How can a small helical protein cover a patch of valine, isoleucine and proline while also satisfying the charged side chains and exposed backbone around it? That is the problem posed by this site on a Fur family transcriptional regulator from Bacteroidales.

Target sequence: MKHIMLSDKIDIPKYLNDYGIRPTVVRIIVFRAIYELHDTFSLTDLENTLDSVDKSTLFRTLSLFAQHHLIHRIEDGSGATKYGLCRNDHVCRVDELHCHFYCESCRKTYCLDHTYVPIVHYPKGFELHSADYLLKGLCPDCRNRRHD

Starting minibinder, 76 residues: SRVMEKLELLAEGKLPEEELMYIIFDFAQEKKMSTEEYNELLDKHYDKLLEALKELYYRKNTKKAAELFREVVEAA

Predicted complex (target, then binder):
Amino acid sequence: MKHIMLSDKIDIPKYLNDYGIRPTVVRIIVFRAIYELHDTFSLTDLENTLDSVDKSTLFRTLSLFAQHHLIHRIEDGSGATKYGLCRNDHVCRVDELHCHFYCESCRKTYCLDHTYVPIVHYPKGFELHSADYLLKGLCPDCRNRRHD
Amino acid sequence: SRVMEKLELLAEGKLPEEELMYIIFDFAQEKKMSTEEYNELLDKHYDKLLEALKELYYRKNTKKAAELFREVVEAA
């Protein structure tokens, strides 16, 4: 079991190695940018934060990270794929159910790590790899700004 | 060394695309750096490595990228 403390002292090359990813310079730089964001992000968010790596290289790196389960994809209906980083105190595994909340006002997507997603029955012979439960509405900040 | 040969090929624009990302990693492996030592090397030269990546991927200046990577290797 590989638990990594998300602190200023993270050994990024070891972390990538533990997920089966060779820790090249580009991959370390991209992971550090993701780690510092702390939130879900789109390719555009990352591109705006990290101007030293072109979009196609970023996309391939994110695809590799998702393939190795270092990050997960979030389809929140906004028209752009978003991603979430797995953290040590919030286990993000291929066999875990994910609950996400999309705020219709600020368009941020939140990982709701504390929320239980019910497992539903499905036909015999299917192999379940993941499930995603998407909630939509107003996040606390946007709800509080509303005077209703 | 093998890393220096790769840097010469990079400067000439002859290094295969799949090898571009491994130059500094291969150097760390040749020196048998721990992951912590490798991480510290990258931290120490972070700005230079960012500039090398801009030269390589945006400006397509493989000669300048090779010079910058060489400076990291030689400073270690």

All structures and binding effects here are computed estimates that only experiments could confirm. Each variant is made from the running best, initially the starting design. Replacement positions always refer to the binder.

Q: Y58 in the binder's third helix lies against target S52, V53 and D54 and hydrogen-bonds to the V53 backbone. True or false: Y to R at position 58 loosens predicted binding.

A: True, and by a lot. No reliable bound arrangement emerges. Losing the ring and its hydrogen bond may unsettle this end of the starting interface.

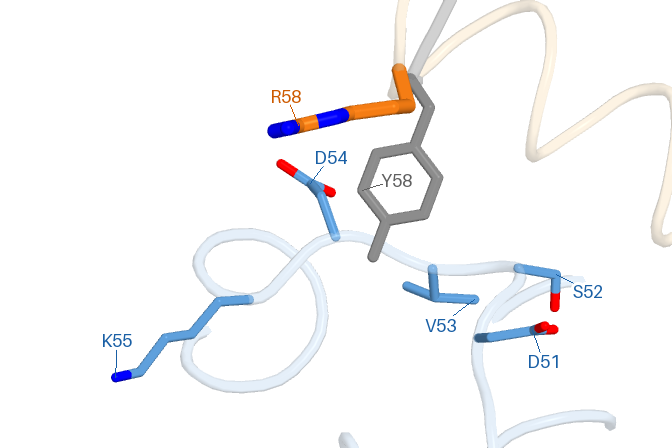
Y to R at position 58 beside target S52, V53 and D54, with the old side chain gray, the new one orange and target residues blue. Throughout, dashed lines are the polar contacts of just the one model drawn; some don't hold up in repeat predictions, and the text doesn't count them.

Q: Binder M21, in a loop, touches target T24, while binder Y58 meets target S52 to D54. Would M to D at position 21 with Y to D at position 58 be expected to beat the running best?

A: Most likely, yes, and both replacements are carried forward. D21 touches target V26, while D58 has no lasting partner. Binder L53 gains target V25 and V53, and binder Y57 gains target T57, although a hydrogen bond to target I10 and a salt bridge to target D51 disappear. The added nonpolar contact may explain the gain, but neither replacement can be credited alone.

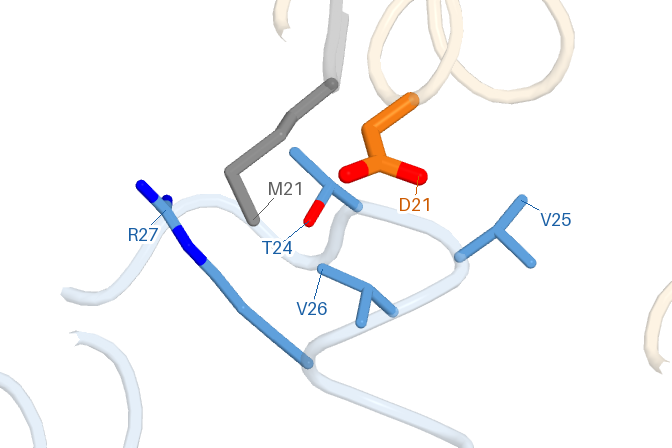
M to D at position 21 near target T24, V25, V26 and R27.

Q: Binder Y38 nestles among target P13, P23 and I28 and hydrogen-bonds to the P23 backbone; binder L49 touches target V25. Should Y to R at position 38 with L to Y at position 49 worsen predicted binding?

A: Yes, severely, with no dependable complex. A charge among nonpolar residues, a bulkier ring beside target V25, or both could be responsible.

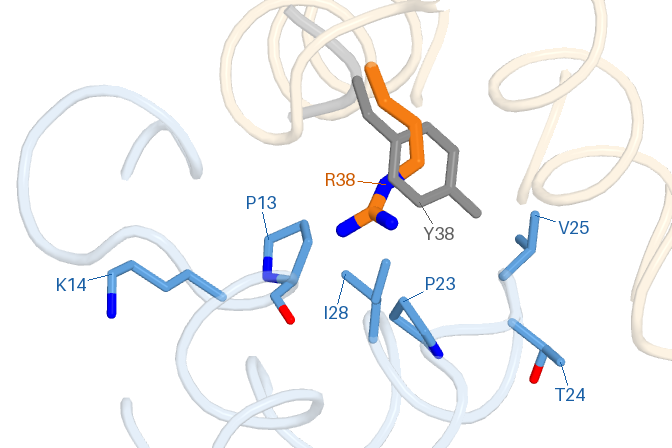
Y to R at position 38 near target P13, P23 and I28.

Q: Binder E18 has no steady partner, whereas binder Y38 contacts target P13, P23 and I28. With E to D at position 18 and Y to H at position 38, is modelled binding less or more avid?

A: Far less avid, and the binder's placement is uncertain. The smaller, more polar histidine probably cannot match tyrosine's reach, though the loop replacement may contribute.

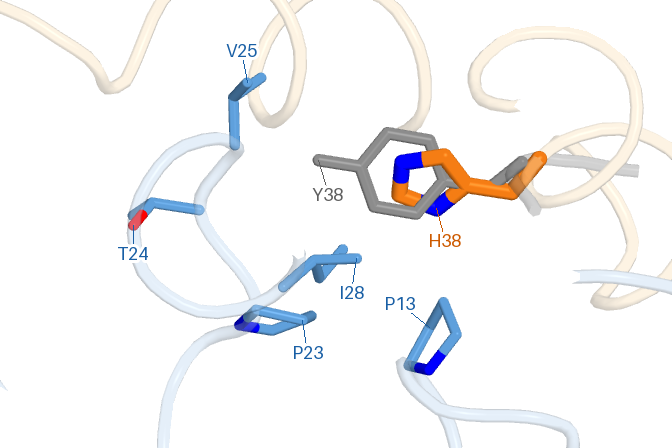
Y to H at position 38 near target P13, P23 and I28.

Q: Binder T35 hydrogen-bonds to target D11 and rests against target P13 and K14. Would T to K at position 35 hurt the predicted grip?

A: No, it should hold steady, and the running best stays. K35 only grazes target K14 and N17, and binder L53 loses target V53. Threonine's contacts therefore seem dispensable.

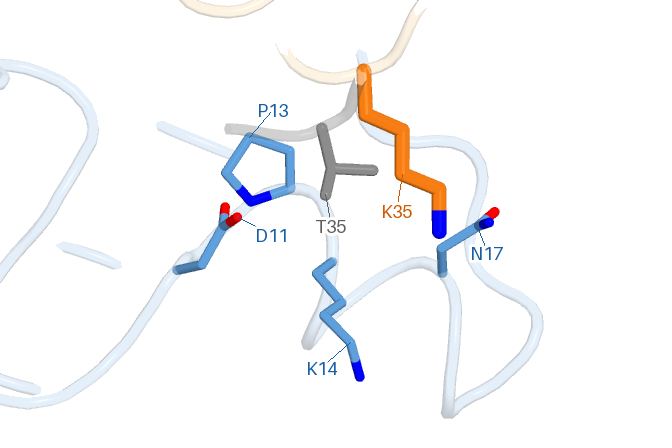
T to K at position 35 near target D11, P13, K14 and N17.

Q: Binder I24, in the second helix, touches target V25; binder E40 has no regular partner. True or false: I to R at position 24 with E to R at position 40 weakens computed binding.

A: True, greatly, leaving no trustworthy complex. A charged arginine against valine is the likelier cause, but the two effects are not separated.

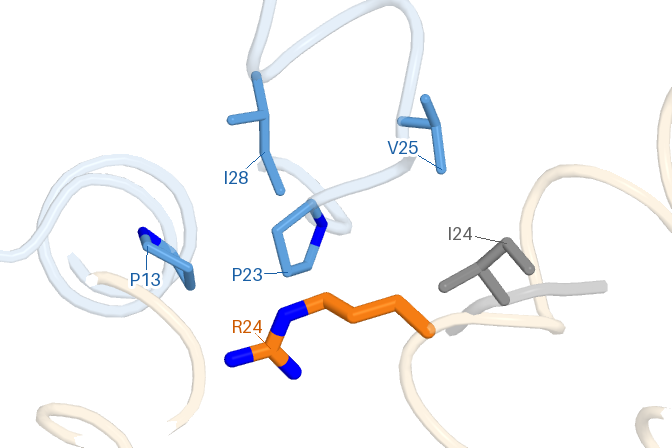
I to R at position 24 near target P23, V25 and I28.

Q: In the running best, binder D43 touches target M5 and hydrogen-bonds to target S7. If built, would the variant with D to P at position 43 be expected to bind better?

A: Probably not; it is predicted to fall far short, with no settled placement. Proline lacks a backbone amide hydrogen and likely disrupts the third helix.

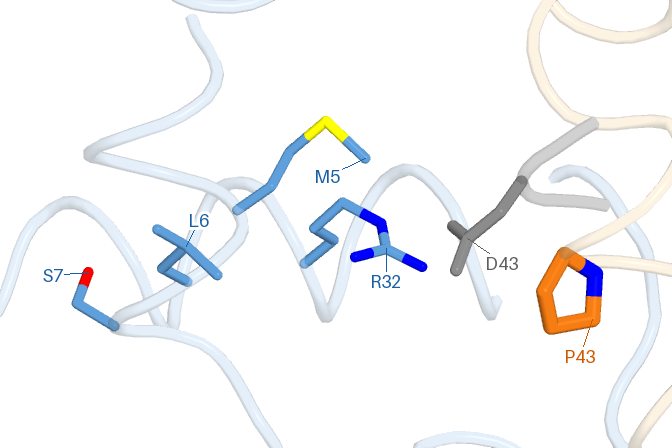
D to P at position 43 near target M5, L6, S7 and R32.

Q: Binder Y38 hydrogen-bonds to the target's P23 backbone, and binder D43 to target S7. Should we expect worse binding from Y to F at position 38 with D to E at position 43?

A: Yes, far worse, with no reliable contacts to inspect. Phenylalanine keeps the ring but lacks the hydroxyl, so that hydrogen bond may matter, although this pair cannot exclude an effect of the longer glutamate.

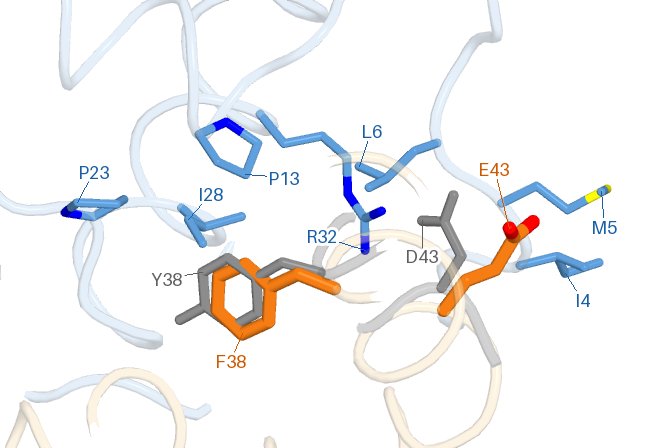
Y to F at position 38 and D to E at position 43 near target M5, P13, P23, I28 and R32.

Q: Binder Y38 sits against target P13, P23 and I28; binder K54 touches target S52, and their backbones share a hydrogen bond. Do Y to W at position 38 and K to L at position 54 make predicted binding less or more avid?

A: Much less avid, and no convincing complex forms. Tryptophan may be too bulky, and leucine may suit the polar target loop poorly.

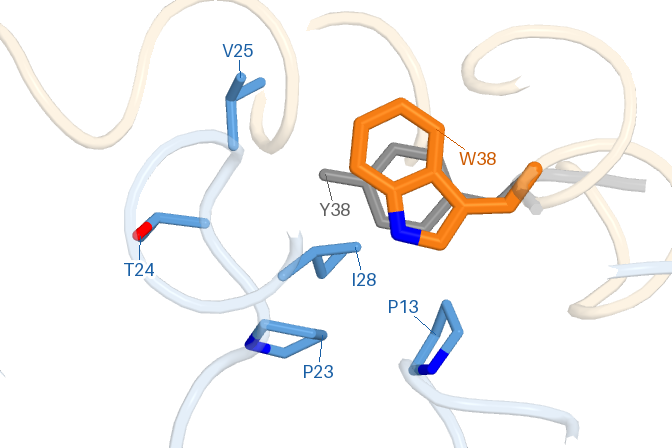
Y to W at position 38 near target P13, P23 and I28.

Q: Binder Y38 covers target P13, P23 and I28, while binder E40 holds nothing steadily. Would Y to S at position 38 with E to K at position 40 hurt the modelled grip?

A: Yes, badly, leaving the binding geometry unresolved. Serine has a hydroxyl but is probably too short to fill the space or reach the target backbone. The charge reversal's share is unknown.

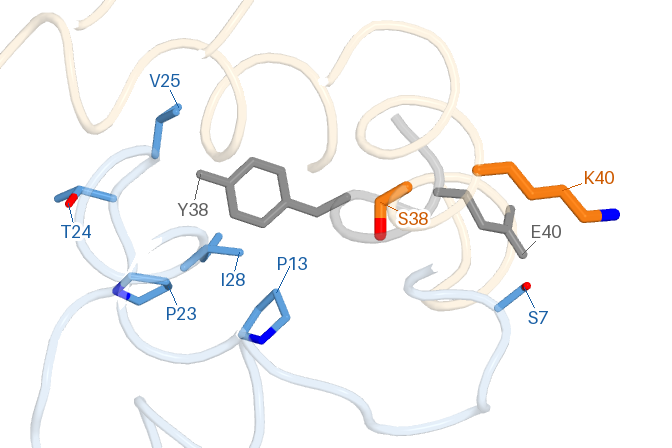
Y to S at position 38 and E to K at position 40 near target S7, P13, P23 and I28.

Q: Binder Y57 contacts target V26 and T57, and binder Y38 target P13, P23 and I28. True or false: Y to D at position 38 with Y to W at position 57 lowers predicted affinity.

A: True, sharply, and the binder finds no clear seat. Burying aspartate is likely costly, and tryptophan could add crowding.

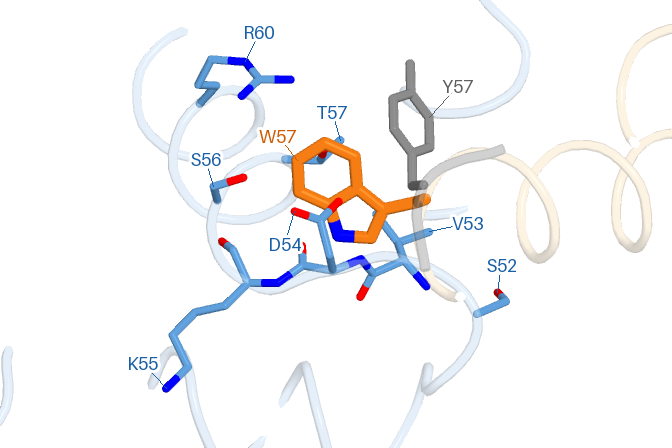
Y to W at position 57 near target V53, T57 and R60.

Q: Binder D21 touches target V26, and binder D43 meets target M5 and S7. Would D to Y at position 21 with D to I at position 43 be expected to outdo the running best?

A: Probably not; it ranks far below, without a credible bound structure. Tyrosine may crowd the loop, while isoleucine's side chain cannot hydrogen-bond.

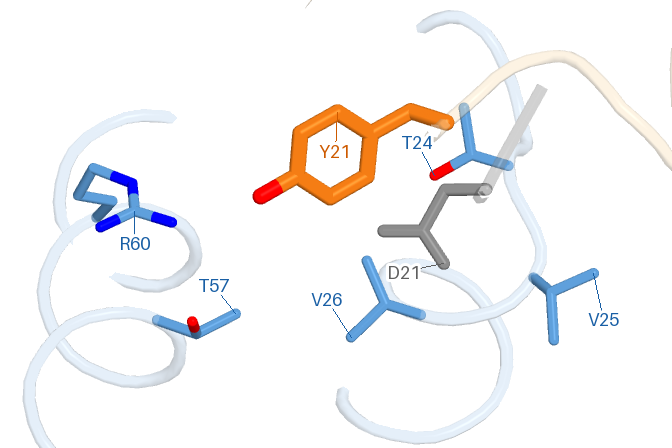
D to Y at position 21 near target T24, V26 and R60.

Q: Binder K54 lies against target S52, with a hydrogen bond between their backbones. Should K to H at position 54 make computed binding worse?

A: No, it is predicted to bind better, and becomes the running best. H54 only brushes target S52. Binder F25 gains target T24, binder L53 loses target V25, and binder E36 no longer sits near the like-charged target D11. A small repositioning may help, but histidine's own contacts do not explain the gain.

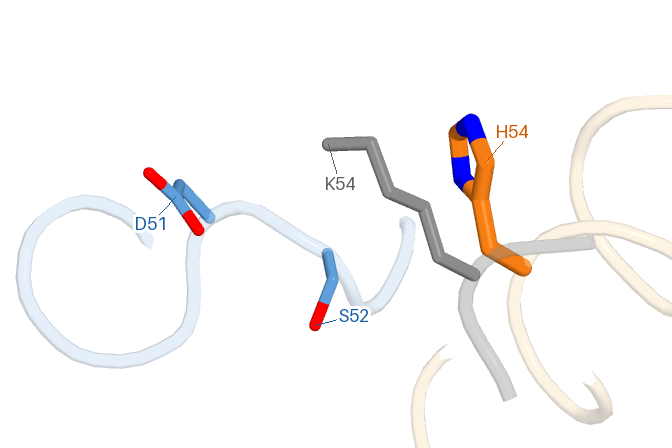
K to H at position 54 near target D51 and S52.

Q: Binder L42 touches target L6 and I28, beside binder Y38 on target P13, P23 and I28. With Y to T at position 38 and L to D at position 42, is expected binding less or more avid?

A: Far less avid, with no well-defined complex. Together the replacements probably strip nonpolar cover from target I28 and put a charge beside it.

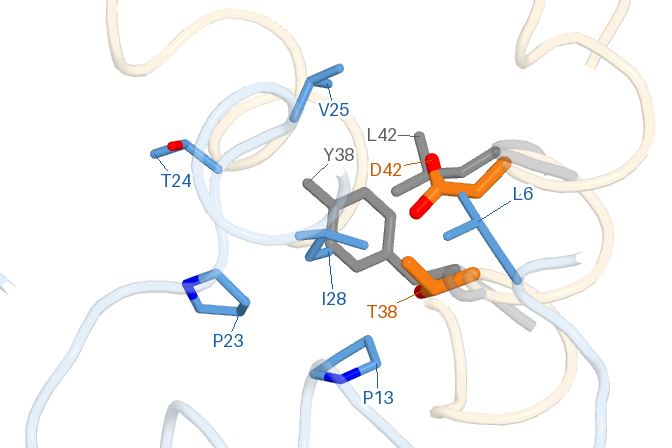
Y to T at position 38 and L to D at position 42 near target L6, P13, P23 and I28.

Q: Binder D43 now touches target M5 and hydrogen-bonds to the target's L6 backbone. Would D to E at position 43, alone, hurt the predicted grip?

A: No, it should hold steady, and D43 stays. E43 forms a salt bridge with target R32, while binder Y46 loses target H3, apparently an even trade. This points to phenylalanine at position 38 as the problem in the earlier pair, though the background differs.

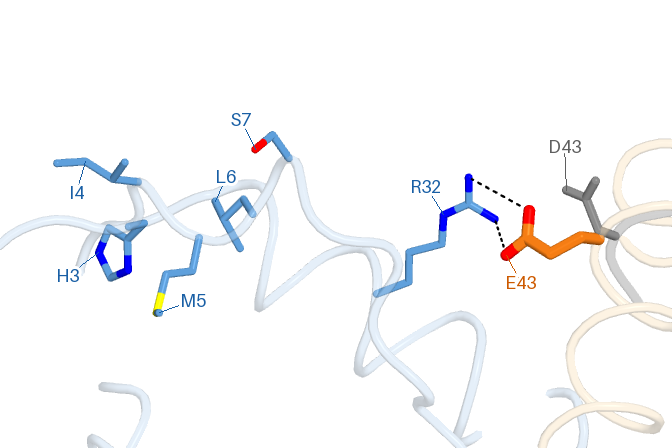
D to E at position 43 near target M5, L6 and R32.

Q: Binder L42 contacts target L6 and I28; binder D58 has no stable partner. True or false: L to V at position 42 with D to R at position 58 loosens modelled binding.

A: False; predicted binding tightens, and both are carried forward. V42 keeps target I28, and R58 reaches target S52 and D54. Contacts with target H3 and M5 are lost, binder F25 leaves target T24, and binder E36 again nears target D11.

A positive charge may suit target D54 better than a negative one, but neither replacement is isolated. Arginine fares badly when it replaces tyrosine here in the starting design, so its value seems to depend on context.

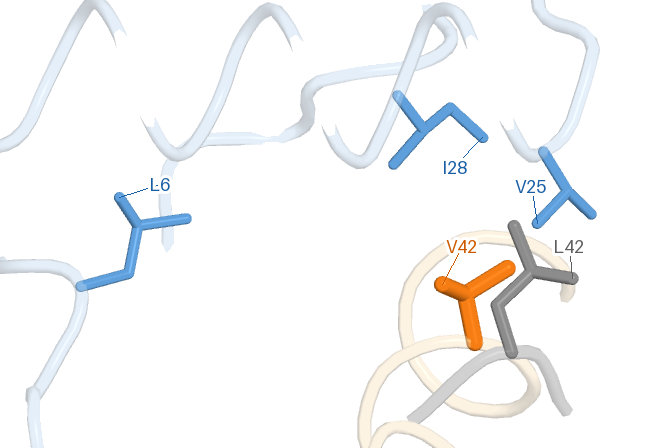
L to V at position 42 near target L6, V25 and I28.

Q: Binder N39 touches target P13 and hydrogen-bonds to the target's I10 backbone; binder D43 now forms a salt bridge with target R32. Would N to Y at position 39 with D to Q at position 43 be expected to beat the running best?

A: Probably not; they come out about even, so neither replacement is kept. Y39 hydrogen-bonds to the target's S7 backbone and touches target I12, P13 and I28, while Q43 hydrogen-bonds to target D8. Binder E17 pairs with target R60, and binder Y57 and R58 reach target V53, but binder H54 loses target S52. The new contacts may merely offset those surrendered.

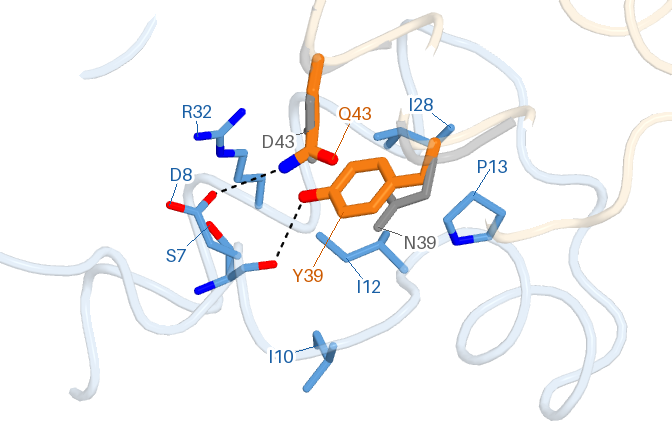
N to Y at position 39 and D to Q at position 43 near target S7, D8, I12, P13 and R32.

The overall best carries D21, V42, H54 and R58, and is predicted to bind far better than the start, with a confidently modelled interface.

Final sequence: SRVMEKLELLAEGKLPEEELDYIIFDFAQEKKMSTEEYNELVDKHYDKLLEALHELYRRKNTKKAAELFREVVEAA

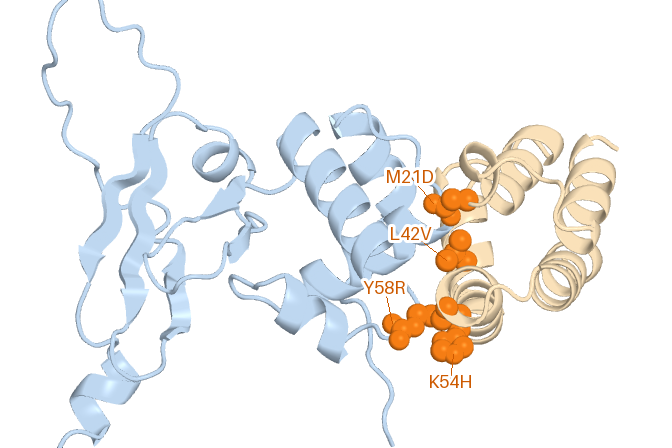
The final complex, with the target pale blue, the binder pale orange and side chains that differ from the start as orange spheres.

The predictions favor tyrosine at binder position 38, with its ring against target P13, P23 and I28 and a hydrogen bond to the P23 backbone. Every variant replacing it fares far worse, though each carries a second replacement. They also favor nonpolar cover for target V25, V26, I28 and I29, supplied by binder I24, V42, Y46, L49, L50, L53 and Y57, with the rings of binder Y22 and F25 against target R22.

Around that core, the favored combination is polar: binder D21 hydrogen-bonding to target T24 and the V26 backbone, and binder H54 and R58 along the target loop around S52. Binder position 35 tolerates lysine, and position 43 takes aspartate or glutamate near target R32, or glutamine alongside binder Y39. The predictions argue against proline in the third helix, charges facing the nonpolar patch, and assuming that a residue suited to one design will suit another.